# Fitting a nanobody to a bacterial toxin 35 domain

The target, a bacterial toxin 35 domain-containing protein from Bacillota, poses a mixed chemical problem. Its strands expose hydrophobic side chains, while neighbouring loops carry lysines and other polar groups. A binder must cover the greasy surface without stranding polar atoms that would otherwise bond to water.

Target sequence: MPSSKVHDAIGKLNSNQIKHIINGSKKSNHQWEKLVPDKNWGKIKEIIIDVMHNGADIPYKSVSSRVKMVNGQLVQVTYKKLPDGTIRISDAWVK

Starting nanobody: QVQLVESGGGSVQAGGSLRLSCAASGYTLNNYIIAWFRQAPGKGDERVAVIISRYGSINYADSVKGRFTISQDNAKNTVYLQMNSLKPEDTALYYCASIPIDADASSLYNWGQGTQVTVSS

Here is the predicted structure of the unmutated complex.
């Protein structure tokens, strides 16, 4: 995954999307505290970038996904590839 | 009636080898992420190896890289952990666990009962 496409995709995330990635929903905790005890977005963002660069391509339902083991935790990042070749990160969590 | 049953644990001297097995019944492992975890006395669980056989993905914890090998035999519906060059710090209760490849963040792992590995110096 090219570095510029990943950084652009991160930059397009709005505050509501970032809050969802960090916290998940009422029914599903994203478990980021297992890797980032204070759930700092800067550190979570760096993990997402690492997974997008170095993770294995594992299809996830109707979207694309990358999966990587990071410090003993399995991290999944889901994304869509748009027709123009840009990517949109949709979600990320610790499995 | 999905079950994971570990076997192959035991006692071995440092430098020795053991092969753990995790046999699944009631379902096909190829649609799952399979992991080996271990819990040493007084410590939390450590994920030591992960296999996603359908997509050729294998990962190891740094503590076991080069010494442990995870593999999957789909005909026997079994995952293996080959443990070489064992150290006393590898002493732990070893579990296998499964989760569907398409599981969302709310999904839980299915756990085996565990098999004890003891490495003496």

Numbering runs sequentially along each chain, without an antibody scheme. All structures and binding changes here are computed predictions, not experimental observations. Each mutant is compared with the parent, the best design so far, and every substitution is in the binder.

## 1. Ala105→Ile

Ala105, in CDR3, rests against target Trp93. With isoleucine, the mutant comes out far behind in the prediction. No reliable binding pose emerges, so the cause is uncertain, but a bulky branched side chain may not fit here.

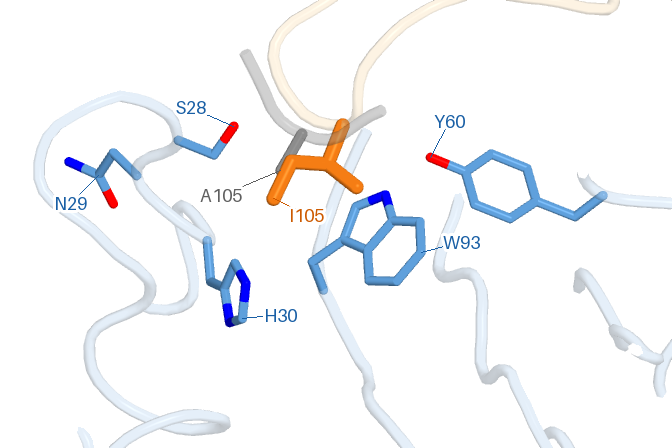
Ala105→Ile near target Ser28, His30 and Trp93, with the old side chain gray, the new one orange and target residues blue. Only one of the repeated predictions is pictured each time, with dashes for its possible hydrogen bonds; the text follows the consensus of the predictions, so the two can differ.

## 2. Ser57→Val

Ser57, in CDR2, only grazes target Ala56 and Ile58. The prediction puts valine ahead, making this mutant the parent. Val57 packs against Ala56, and a small hydrophobic group probably suits that surface better than a hydroxyl. Binder Asn59 and Ala103 also gain hydrogen bonds, although binder Ile52 loosens from target Ile58.

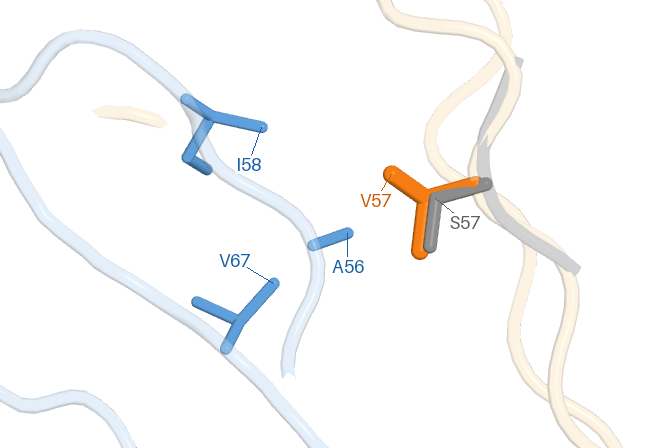
Ser57→Val beside target Ala56, Ile58 and Val67.

## 3. Tyr109→Ala

The CDR3 residue Tyr109 lies against target Lys95. Alanine leaves the mutant far behind in the prediction, without a dependable pose. The ring likely covers the lysine's hydrocarbon stem, which a methyl group cannot do.

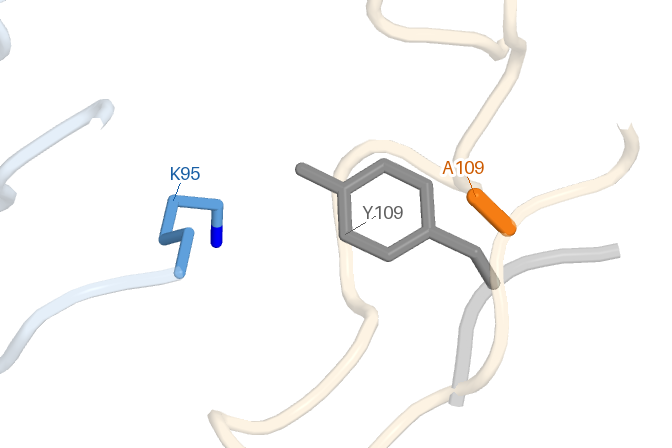
Tyr109→Ala beside target Lys95.

## 4. Ala103→Val

Ala103, in CDR3, hydrogen-bonds through its backbone to target Tyr60 and Lys95. This mutant comes out behind in the prediction. Val103 keeps only the Lys95 bond, and although its neighbours gain hydrogen bonds, binder Ser106 and Tyr109 lose their packing. The added bulk may shift the loop.

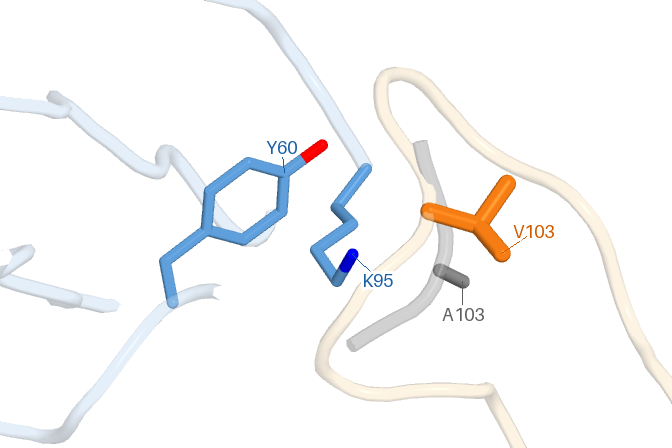
Ala103→Val with target Tyr60 and Lys95.

## 5. Val50→Ile

In CDR2, Val50 makes only glancing contact with target Met69 and Leu74. Isoleucine comes out about level in the prediction, so the parent stays. Ile50 reaches Met69 and binder Tyr109 gains a hydrogen bond, but extra contacts evidently need not improve a design.

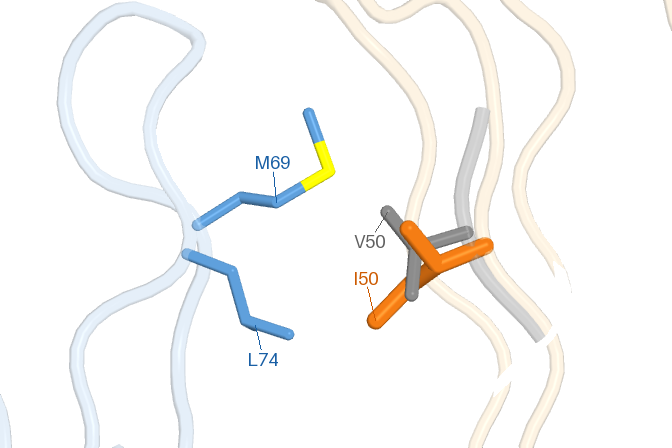
Val50→Ile near target Met69 and Leu74.

## 6. Ile52→Val, Asn59→Ile and Ala103→Tyr

In CDR2, Ile52 brushes target Ile58 and Val67, while Asn59 packs on target Met69 and bonds to its backbone. Ala103 has its backbone bonds to target Tyr60 and Lys95. Together, the substitutions fall behind in the prediction.

Val52 packs on Ile58 and Ile59 on Met69, but the hydrogen bonds at 59 and 103 disappear. Binder Ala105, Ser106 and Tyr109 also lose packing. CDR3 appears displaced, though no single substitution can be blamed.

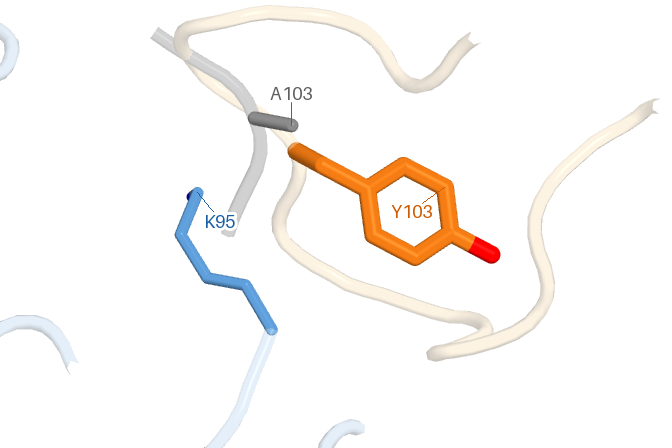
Ala103→Tyr near target Lys95.

## 7. Asn59→Ser, Asp104→Gly and Tyr109→Phe

Asn59 contacts target Met69, Asp104 in CDR3 skims target Tyr60, Lys61 and Trp93, and Tyr109 leans on target Lys95. The prediction places this mutant far behind. No trustworthy pose remains to show whether the shorter side chain, lost charge, added flexibility or missing hydroxyl matters most.

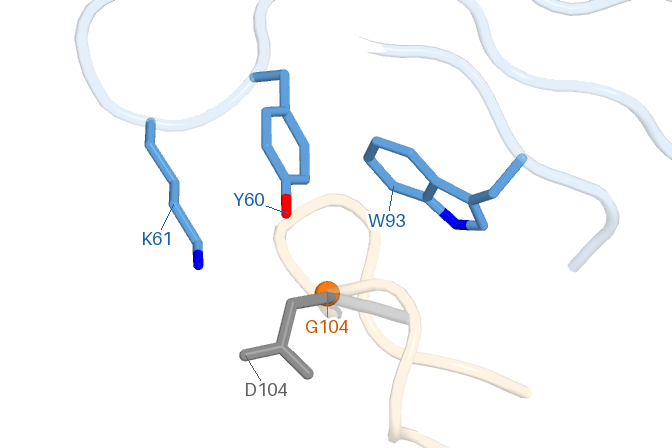
Asp104→Gly near target Tyr60, Lys61 and Trp93.

## 8. Val57→Ile

Val57 sits against target Ala56. Isoleucine adds just one carbon, yet comes out far behind in the prediction. It still touches Ala56, and binder Asp104 gains a salt bridge to target Lys61, but the hydrogen bonds to target Met69 and Tyr60 that arrived with valine vanish. The larger group may change how the binder sits.

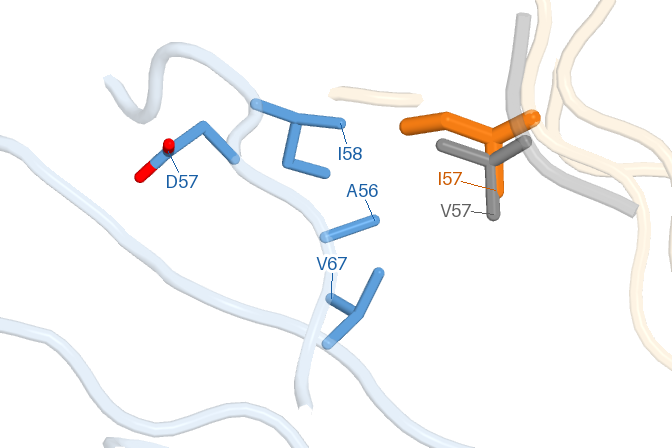
Val57→Ile beside target Ala56, Ile58 and Val67.

## 9. Tyr55→Leu

Tyr55, in CDR2, covers target Ile58 and Pro59. In the prediction, leucine trails far behind. It touches both residues, but contacts elsewhere rearrange, with binder Arg47 and Asn59 losing bonds to the backbone of target Gly72 and Met69. Aromatic rings stack well on proline, so tyrosine's flat face may steady the pose.

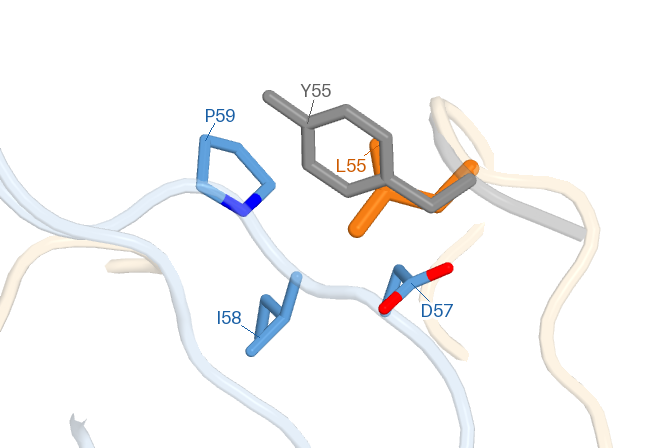
Tyr55→Leu beside target Ile58 and Pro59.

## 10. Asn59→Leu

Asn59 both packs on target Met69 and hydrogen-bonds to its backbone. Leucine comes out ahead in the prediction and is carried forward. It gives up that bond but packs on target Lys68 as well as Met69, while binder Tyr109 gains a bond to the backbone of target Lys95. Broader hydrophobic contact probably outweighs the lost bond.

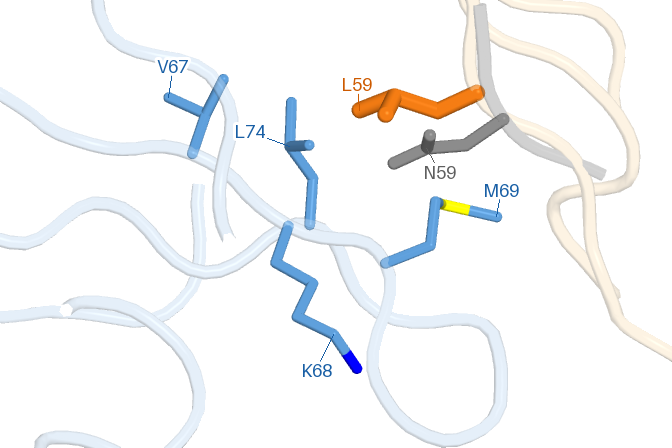
Asn59→Leu among target Val67, Lys68, Met69 and Leu74.

## 11. Leu59→Val

Leu59 spans target Lys68 and Met69. Swapping in valine puts the mutant behind in the prediction. Only the Met69 packing survives, suggesting that hydrophobicity is not enough without leucine's reach.

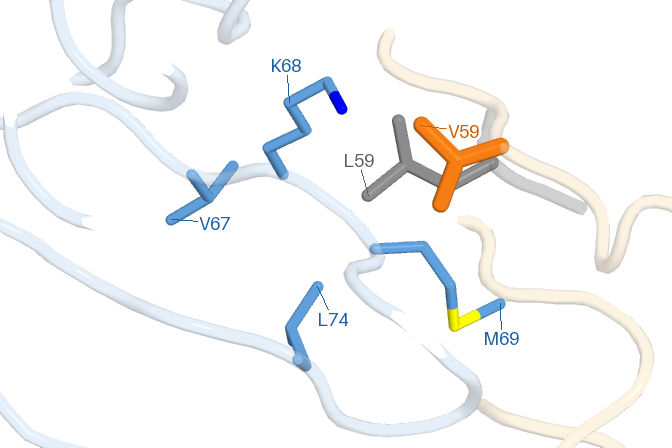
Leu59→Val among target Val67, Lys68, Met69 and Leu74.

## 12. Val57→Phe

Val57 packs against target Ala56. With phenylalanine there, the mutant lands far behind in the prediction. The ring adds contact with target Ile58, and binder Asp102 meets target Lys61, so the contacts do not explain the drop. As with isoleucine, the side chain may simply be too large.

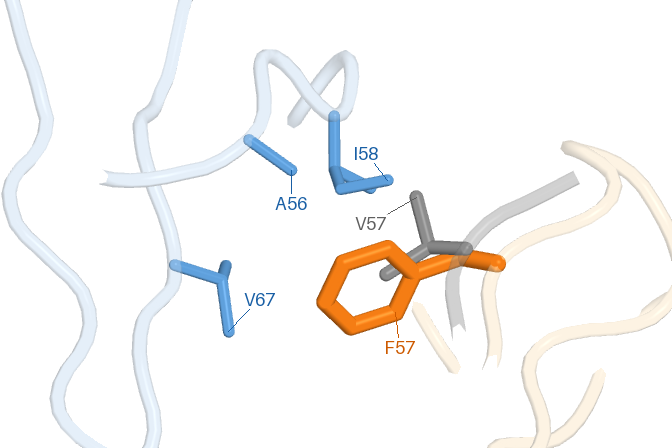
Val57→Phe beside target Ala56, Ile58 and Val67.

## 13. Ile33→Gln, Leu59→Ile and Ser106→Tyr

Ile33, in CDR1, packs on target Leu74 and Lys95, and Leu59 on target Lys68 and Met69. Ser106, in CDR3, touches target Ser28 and bonds to it through the backbone. The combination comes out far behind in the prediction.

Gln33 hardly reaches its partners, and Ile59 loses Lys68. Tyr106 packs on target Lys27 and Ser28 but drops the backbone bond, and binder Arg47, Ala103 and Tyr109 lose hydrogen bonds too. Weakened hydrophobic packing may contribute, but the effects cannot be separated.

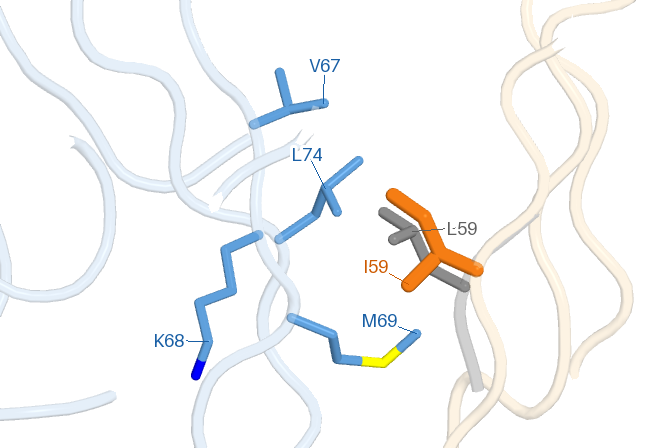
Leu59→Ile among target Val67, Lys68, Met69 and Leu74.

## 14. Ala105→Gly

The methyl group of Ala105 touches target Trp93. Removing it leaves the mutant roughly even in the prediction, and the parent is kept. Gly105 makes a backbone bond to target Gln31 instead, while binder Asp102 and Asp104 gain contacts and Ala103 loses one. These changes seem to cancel.

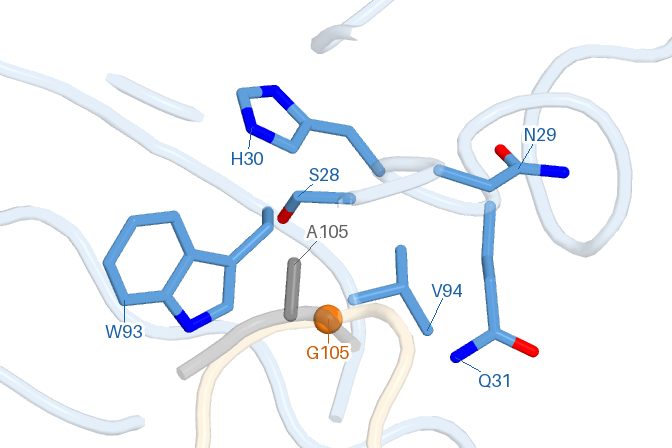
Ala105→Gly near target His30, Gln31 and Trp93.

## 15. Asn31→Asp, Ala105→Pro and Ser106→Gly

Asn31, in CDR1, has no lasting contact with the target. Ala105 touches target Trp93, and Ser106 packs on and bonds to target Ser28. This mutant pulls ahead in the prediction and becomes the parent.

Asp31 still makes no steady contact. Pro105 nestles against target Ser28, His30 and Trp93, and Gly106 bonds backbone to backbone with target Asn29. Binder Asp102 and Asp104 both engage target Lys61, though Ala103 loses its bond to target Lys95. Proline's compact ring may fit where isoleucine does not, with glycine letting the loop turn, but the credit belongs to the set.

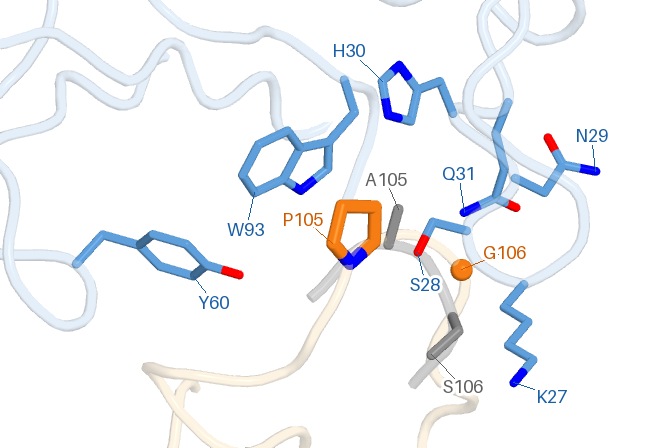
Ala105→Pro and Ser106→Gly near target Ser28, Asn29, His30 and Trp93.

## 16. Leu59→Gln, Asp102→Ile and Ala103→Lys

Leu59 packs on target Lys68 and Met69. In CDR3, Asp102 lies against target Lys61 and bonds to its backbone, while Ala103 bonds to target Tyr60. The prediction leaves this mutant far behind.

Gln59 keeps both packing partners, and it and Lys103 each add a hydrogen bond. However, Ile102 only skims the target, and binder Pro105 slips off target Ser28. Removing an acid and adding a base near target lysines is a plausible cause, though neither is tested alone.

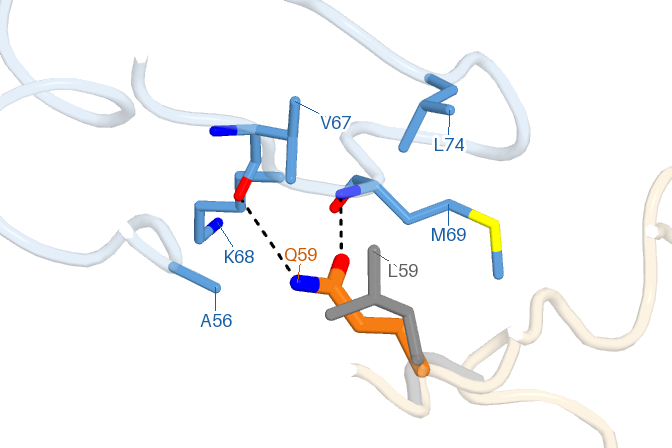
Leu59→Gln among target Val67, Lys68, Met69 and Leu74.

## What this target wants

The best design is mutant 15, which carries Asn31→Asp, Ser57→Val, Asn59→Leu, Ala105→Pro and Ser106→Gly. It comes out far ahead of the starting nanobody in the prediction, with a confidently modelled interface.

Final nanobody: QVQLVESGGGSVQAGGSLRLSCAASGYTLNDYIIAWFRQAPGKGDERVAVIISRYGVILYADSVKGRFTISQDNAKNTVYLQMNSLKPEDTALYYCASIPIDADPGSLYNWGQGTQVTVSS

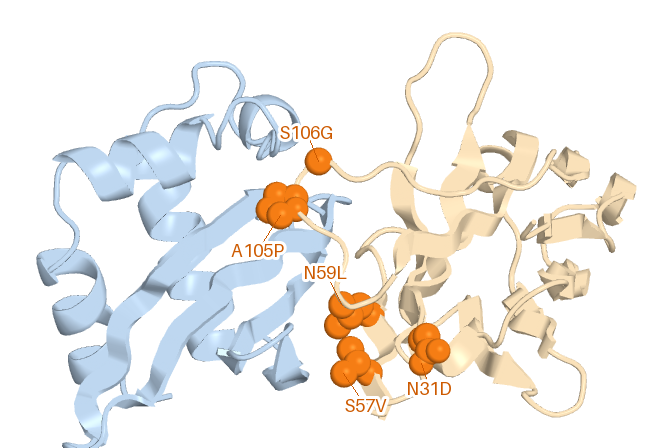
The final complex, with the target pale blue, the binder pale orange and side chains that differ from the start shown as orange spheres.

Along the target's strands, the predictions favor closely sized hydrophobic groups in CDR2: Tyr55 over target Ile58 and Pro59, Val57 against target Ala56, and Leu59 across target Lys68 and Met69. Binder Ile33 and Tyr109 pack on target Lys95, and framework Arg47 bonds to target Gly72, Gln73 and Lys95, although its role is never tested by substitution.

Against the target's loops, the favored CDR3 is compact and acidic. Asp102 and Asp104 meet target Lys61, a small Ala103 bonds to target Tyr60, and the Pro105–Gly106 pair fits beside target Ser28, Asn29, His30 and Trp93. Support for the acids and for that pair comes only from combined substitutions.

The predictions argue against side chains larger than valine at binder position 57, a shorter one at 59, added bulk at 103, isoleucine at 105, and removing the aromatic rings at 55 or 109.